# Mutating a minibinder against an HxlR family regulator

The target, an HxlR family transcriptional regulator from Paenibacillus: MTTAKSSNNYIPKTPLTIECNVEKTLEVLGGKWAFLVLRELFDGTQRFGALQRKITNVSPRALTSTLRHLEEHGVLERHVFPTVPVTVEYSLTPKGEDLHQILKEMKLWSAKWT

The starting binder, 72 residues long: MPEPTPRDREAFRRFLAAIDSPDEVFLEALKEFIVRMLAKKWRDATPEERRRFLERYEGFGVTEEDFERALQ

Folding the sequences together gives this model.
């Protein structure tokens, strides 16, 4: 009776470069629409229709796929409220907000030192 | 580990500066940054590896022409 399964596929890369970190981030994001979704969510919780209106030329299918992908990778979460009609909202997780803070710090550093 | 060139740093800076720009400007800056990040790997890649790069970054709109332009 052994139910313990240790599946540790993560192996820390040392040393890491900015190039390696960016590639890992791109894998989590999955495509260009993810960046635009994240950027809108940096301003707070959004509904599907709002995202679609704010993101130029994204199709509902592409947006749905992007939101699902980001949810699966723990970057955003979906909240369903029992209103009539049902309300669905998307917001950043702590993981997603960390990306926001990293970009803000990089912009500040770049502005100061370049 | 390749050292970033002045062009690489400029592409990164433009990407960061574009985060508040209109969608099309931001996405173009993002694509340029990705292409610069991978340019040396592309240059040294076999045809099979190049095909894998294009597949991996298809969602970002990266094309063979983008790499060729970056290596000029």
């Amino acid at each position: 009776m052994t139910t313990a399964k240790s599946s540790n596929n993560y192996i820390p890369k040392t040393p890491l470069t900015i190039e390696c970190n960016v590639e890992k981030t791109l894998e989590v994001l999955g495509g260009k629409w993810a960046f635009l979704v994240l950027r809108e969510l940096f301003d707070g919780t959004q509904r599907f229709g709002a995202l679609q209106r704010k993101i130029t030329n994204v199709s509902p299918r592409a947006l749905t796929s992007t939101l699902r992908h980001l949810e699966e990778h723990g970057v955003l979460e979906r909240h369903v409220f029992p209103t009539v009609p049902v309300t669905v909202e998307y917001s950043l997780t702590p993981k997603g907000e960390d990306l926001h803070q990293i970009l803000k710090e990089m912009k500040l550093w770049s502005a100061k030192w370049t | 580990m390749p050292e970033p060139t002045p062009r690489d740093r400029e592409a990164f800076r433009r990407f960061l500066a574009a985060i508040d720009s209109p969608d099309e400007v931001f996405l173009e800056a993002l694509k340029e940054f990705i292409v610069r990040m991978l340019a040396k790997k592309w240059r040294d890649a076999t045809p099979e590896e190049r095909r894998r790069f294009l597949e991996r970054y298809e969602g970002f709109g990266v094309t063979e022409e983008d790499f060729e332009r970056a290596l000029q």

Binder helix 1 lay against target F35, L103, M106 and K107, and the loop after it met target R39 and K107. Helix 2 ran from target T56 and L36 across to V22 and E23, while helix 3 covered target L26 and the G30–K32 turn.

All structures and outcomes here were predicted by a model, and none came from an experiment. Mutations always refer to the binder, and each mutant was compared with the incumbent, the best design up to that point.

## S21E/L30Y

Binder S21 made a backbone hydrogen bond to target R39, and binder L30 rested on target F35. Computed binding stayed about level, so the starting design remained the incumbent. The mutant could not be placed reliably, leaving it unclear what either new side chain touched.

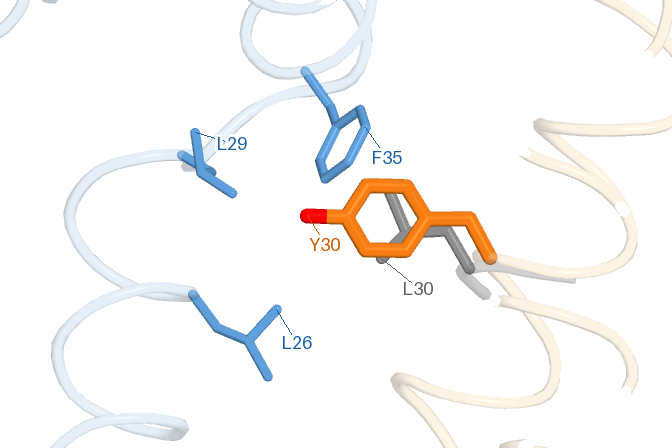
L30Y near target L26, L29 and F35, with the old side chain in gray, the new one in orange and target residues in blue. Dashes in these pictures mark polar contacts in a single prediction; the text follows the consensus of the predictions, so the two can differ.

## P22S/F60H

Binder P22 had no consistent partner, whereas F60 lay against target L26, G30, G31, K32 and F35. The modelled interface deteriorated, and the pair was dropped. The binding mode was uncertain. Histidine may have covered this largely nonpolar patch less well, but losing proline could also have loosened the loop.

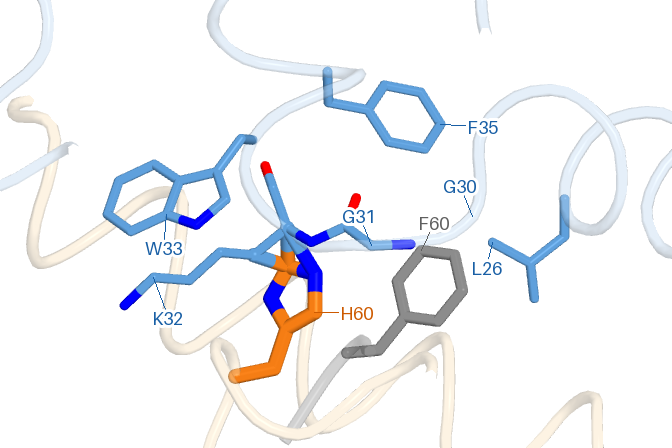
F60H beside target L26, G30, G31, K32, W33 and F35.

## G59E

Binder G59 shared a backbone-to-backbone hydrogen bond with target K32. Glutamate made little difference to computed binding and was not kept. It only grazed target G30, G31 and K32, without that bond. Elsewhere, binder F12 gained target W109, while binder F33 lost target V22 and binder M37 lost target E19. These gains and losses may have offset one another.

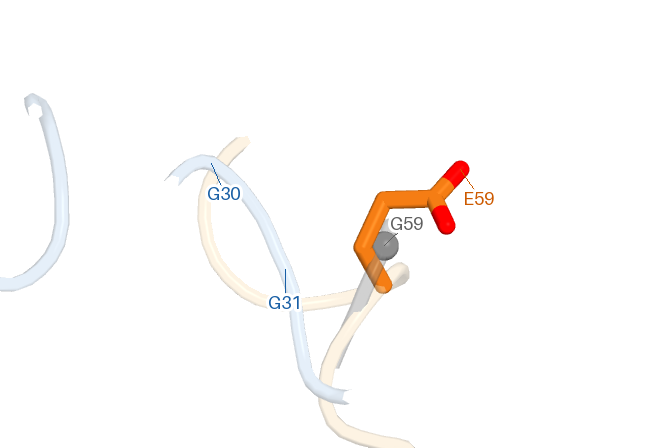
G59E next to target G30 and G31.

## S21D

This mutant changed only the loop serine whose backbone bonded to target R39. Computed binding went down, and the serine stayed. No dependable pose emerged to explain why. Glutamate had been tolerated here alongside L30Y, so negative charge alone was not an obvious cause.

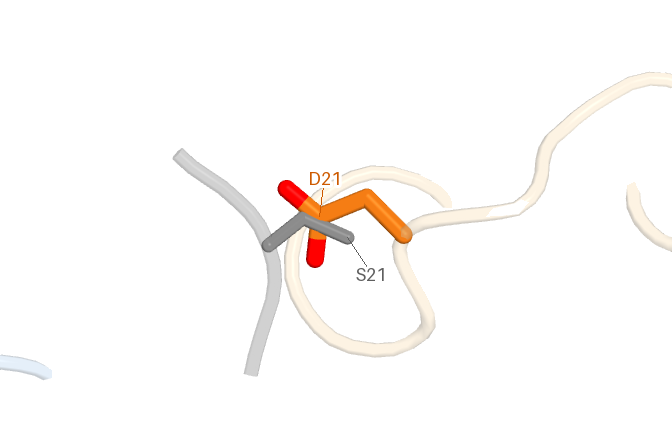
S21D, with no target residue near enough to be drawn.

## L30F/Y57R

Binder L30 contacted target F35, and binder Y57 contacted target L26. With both replaced, the modelled interface deteriorated, and neither change was retained. The mutant's position was too uncertain to read contacts from. An aromatic ring at position 30 had been tolerated in S21E/L30Y, which cast some suspicion on the arginine without settling the matter.

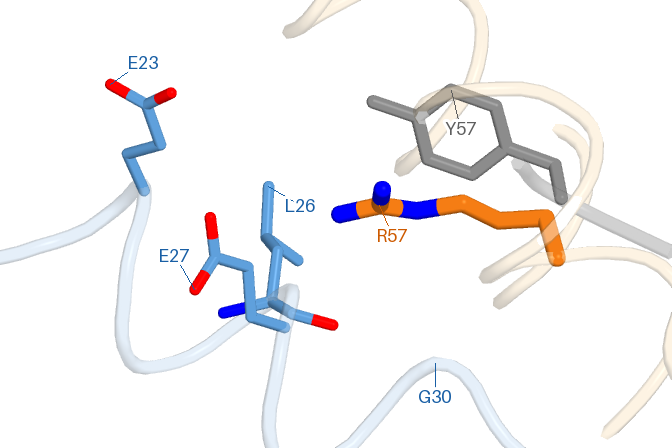
Y57R with target E23, L26, E27 and G30.

## D20G/P22F

Binder D20 formed a salt bridge with target K107, while P22 made no lasting contact. Computed binding fell, and the incumbent stood. Although the pose was unresolved, glycine could not have kept the salt bridge. Adding a glycine and removing a proline may also have made the loop too flexible.

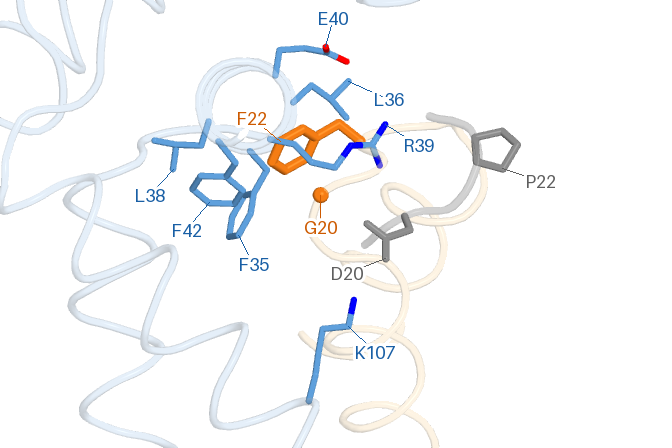
D20G/P22F laid onto the incumbent's pose, near target F35, L36, R39, F42 and K107.

## Y57A

Here the tyrosine lying on target L26 was cut back to alanine. The modelled interface was about as good as before, and the mutation was not adopted. Without a trustworthy pose the evidence was limited, but the ring appeared to contribute little in the starting design.

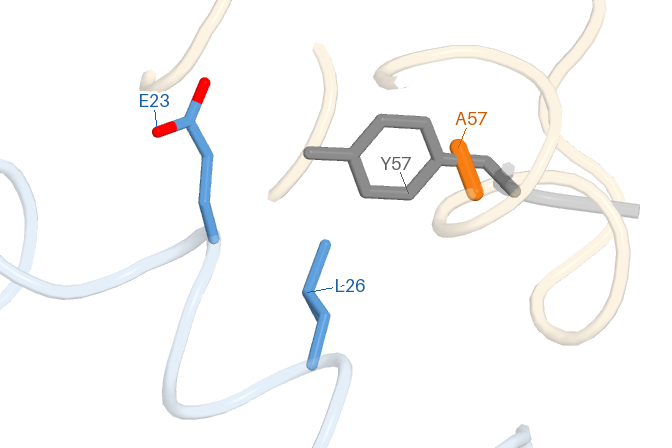
Y57A near target E23 and L26.

## I19L/F26L

Binder I19 touched target L103 and K107 and made a backbone hydrogen bond to target R39. Binder F26 sat on target F35 and L36. Computed binding held roughly steady, so the incumbent was unchanged.

The leucine at 19 kept the backbone bond but leaned on target F35 instead, and the leucine at 26 touched target F35 and R39. Binder F60 lost its contact with target F35. The nonpolar packing seemed to have been rearranged without a net gain.

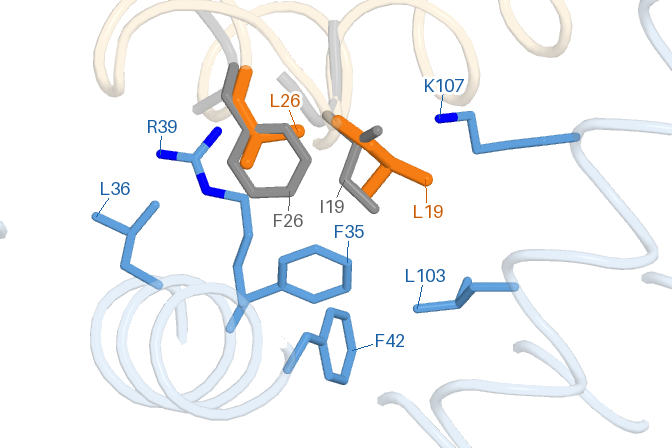
I19L/F26L among target F35, L36, R39, F42, L103 and K107.

## M37I/Y57H

Binder M37 reached target E19, V22 and E23, and binder Y57 lay on target L26. The pair left computed binding essentially unchanged and was set aside. The model did not settle on a placement, though the result agreed with Y57A in suggesting that the tyrosine was replaceable.

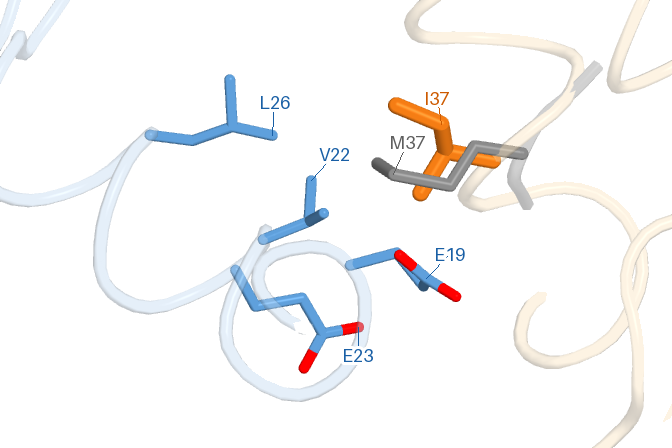
M37I facing target E19, V22, E23 and L26.

## A18W/S21D

Binder A18 only brushed target R39, the residue to which the S21 backbone bonded. Computed binding went down, and both mutations were discarded. No reliable contacts could be assigned. Since S21D had been unfavorable alone, it may have accounted for the decline, leaving the tryptophan's effect unknown.

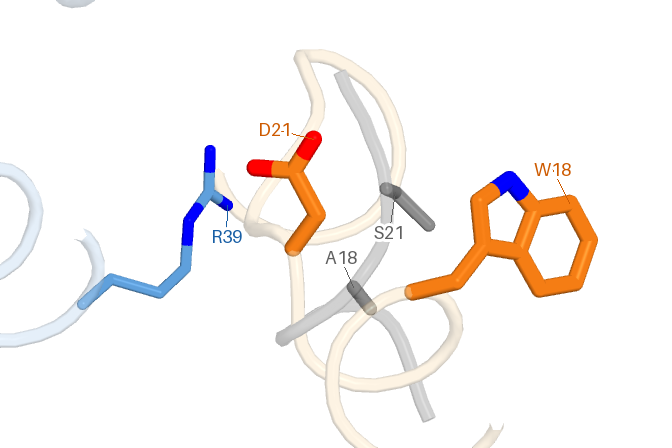
A18W/S21D superimposed on the incumbent's pose, with target R39.

## I34M/Y57E

Binder I34 and Y57 both pressed on target L26. Replacing them together made the modelled interface deteriorate, so the starting design stayed in place. The pose was again doubtful. Glutamate may have been repelled by the nearby target E23 and E27, or methionine may have fitted L26 poorly, and this mutant could not distinguish the two.

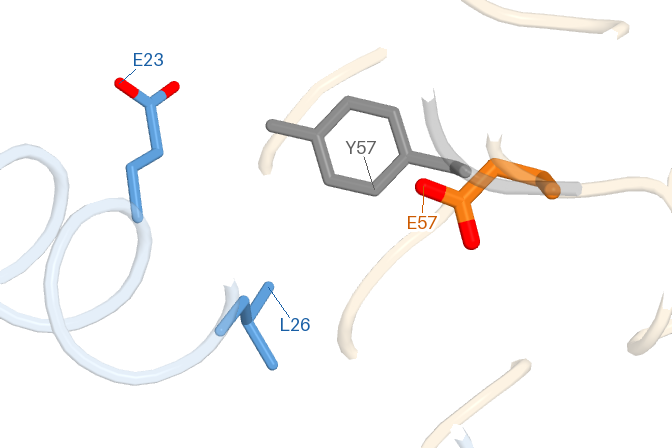
Y57E overlaid on the incumbent's pose, near target E23 and L26.

## I19F/R56K

Binder I19 lay against target L103 and K107 with its backbone bonded to target R39, and binder R56 had no regular partner. The modelled interface improved, and this mutant became the incumbent.

Binder F19 kept the isoleucine's contacts and added packing against target R39 and F42. Binder K56 settled against target E27 and formed a salt bridge. The larger ring plausibly filled its pocket better while the lysine secured the other end of the site, but neither was tested alone.

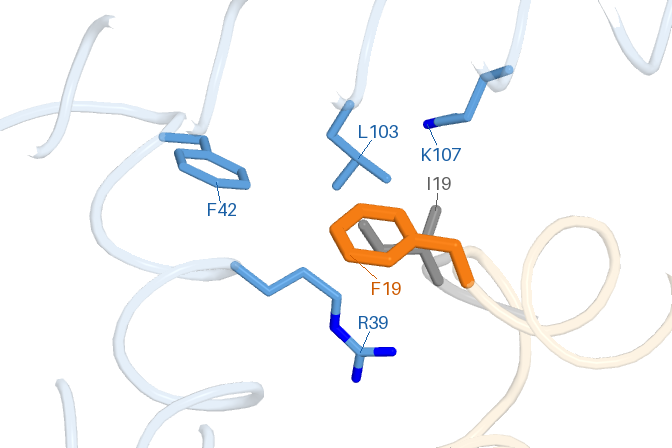
I19F among target R39, F42, L103 and K107.

## F33W/K41Q

In the new incumbent, binder F33 skimmed target V22, and binder K41 lay against target E23 in a salt bridge. Computed binding hardly moved, and the pair was not carried forward. The tryptophan still only skimmed target V22, while the glutamine found no stable contact. The salt bridge thus seemed dispensable, perhaps because exposed ion pairs compete with water.

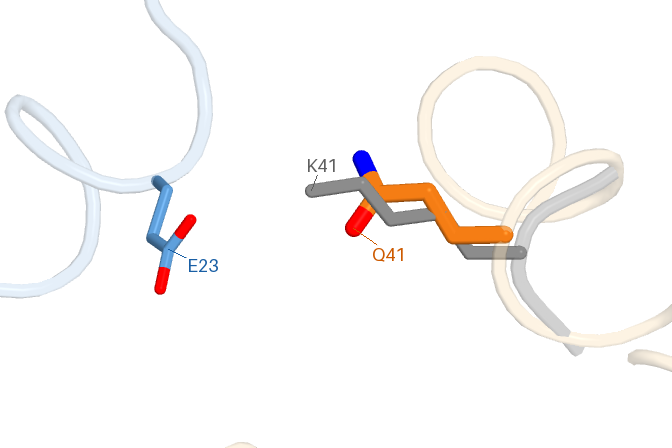
K41Q opposite target E23.

## D23Q

Binder D23 touched target L36 and T56, formed a salt bridge with target R39, and hydrogen-bonded to both the side chain and backbone of target T56. Computed binding went up, and D23Q joined the incumbent.

Glutamine kept the packing and the bond to the target T56 backbone, and also reached target I55. It gave up the salt bridge and the other hydrogen bond, while binder F26 gained contact with target R39. A longer, neutral side chain probably suited this partly nonpolar spot, since shielding a charge from water can cost more than its bonds repay.

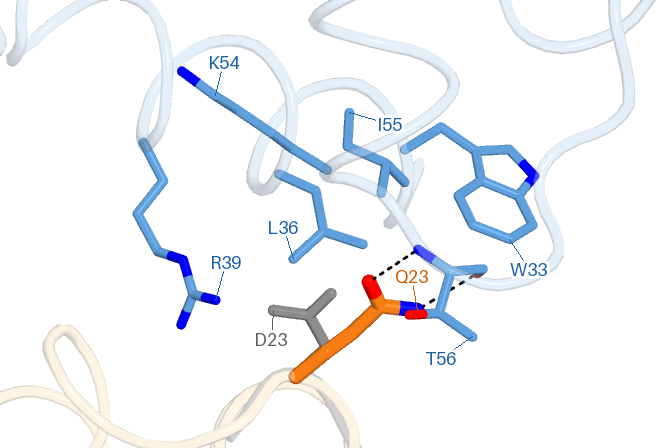
D23Q surrounded by target W33, L36, R39, K54, I55 and T56.

## M37L/F60Y

Binder M37 now touched target V22 and L26, and binder F60 covered target L26, G30, G31 and F35. The modelled interface improved, making this mutant the incumbent.

Binder L37 retained only the target V22 contact. Binder Y60 preserved the ring's packing and added hydrogen bonds to the backbone of target L26, G30 and G31. Glycines leave their backbone accessible, so a ring tipped with a hydroxyl was a plausible fit, although the leucine may have contributed too.

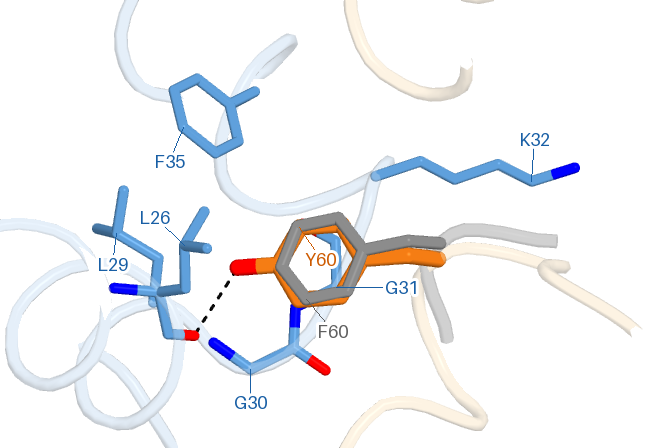
F60Y beside target L26, L29, G30, G31, K32 and F35.

## K41E/Y60D

Binder K41 paired with target E23, while binder Y60 packed and hydrogen-bonded around target L26, G30 and G31 and touched target F35. Computed binding went down sharply, and the incumbent was kept.

Binder E41 put a negative charge close to target E23. Binder D60 touched target G31 and bonded to the target K32 backbone, but lost the packing on target L26, G30 and F35. Binder G59 also lost its bond to target K32. Because the mutant containing K41Q had been neutral, repulsion and the missing ring were likelier causes than the lost salt bridge.

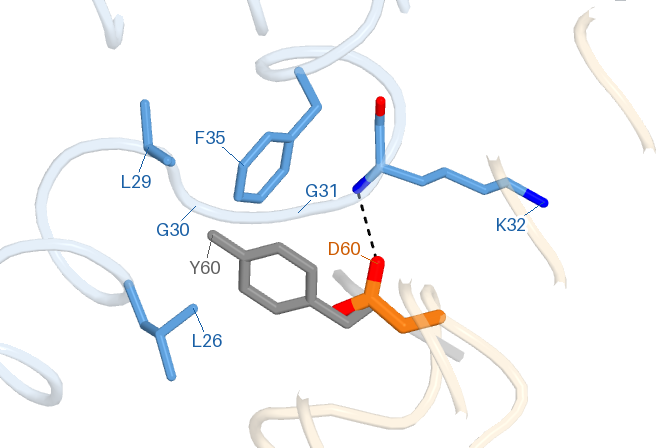
Y60D with target L26, L29, G30, G31, K32 and F35.

## L27V/I34V

Binder L27 lay on target K32 and L36, and binder I34 on target L26. With valine at both positions, computed binding went up, and the mutant replaced the incumbent.

Each valine kept its predecessor's partners. Binder Y57 lost target L26, and binder Y60 lost its bond to the target G31 backbone. The contacts did not explain the gain, though smaller side chains may have let helix 2 seat more comfortably.

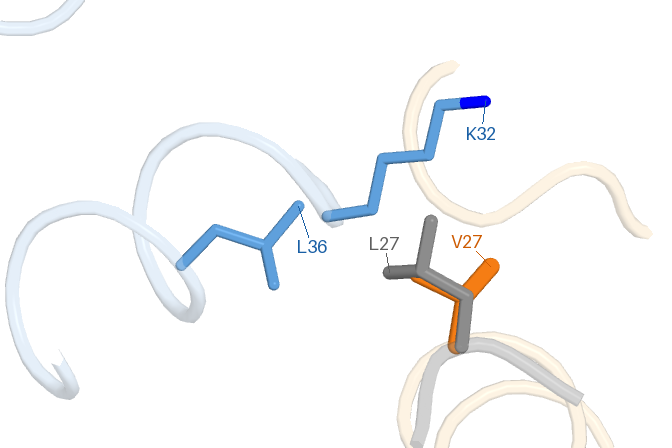
L27V against target K32 and L36.

## The resulting design

The best design overall carried I19F/D23Q/L27V/I34V/M37L/R56K/F60Y. Its modelled interface was confidently predicted and greatly improved over the start.

Its sequence: MPEPTPRDREAFRRFLAAFDSPQEVFVEALKEFVVRLLAKKWRDATPEERRRFLEKYEGYGVTEEDFERALQ

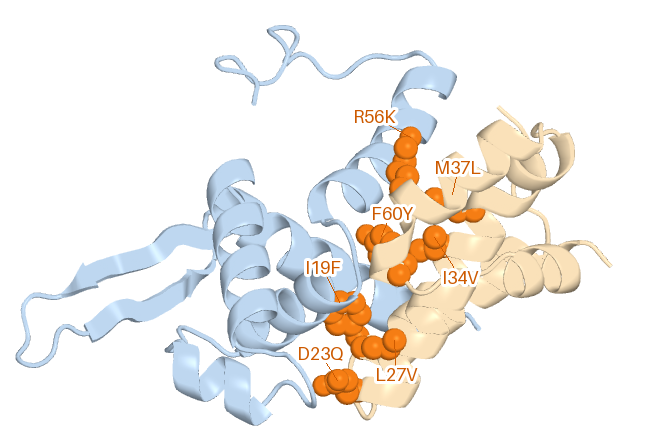
The final complex, with the target in pale blue, the binder in pale orange and the side chains that differ from the start as orange spheres.

## What this target wants from a binder

The predictions favored a nonpolar core with an aromatic anchor toward each end: binder F19 among target F35, R39, F42 and L103, and binder Y60 over target L26, G30, G31 and F35, bonding to the L26 backbone. Binder F15, F26 and L30 also covered target F35, while F12 and L16 covered target M106. Compact aliphatic residues suited binder positions 27, 34 and 37. These substitutions arrived in pairs, so their individual contributions remained uncertain.

The only gain isolated to one mutation favored neutral glutamine over aspartate at binder position 23, against target L36, I55 and T56. Around the edges, the final model paired binder D20 with target K107, binder K56 with target E27, and binder K41 with target E23, though that last bridge appeared optional. Binder S21 and G59 supplied backbone bonds to target R39 and K32.

The predictions disfavored aspartate at binder position 21. With less certainty, because the mutations were paired, they also argued against disturbing binder D20 and P22, putting histidine or aspartate at 60, placing a charge at 57, and facing target E23 with an acid at 41.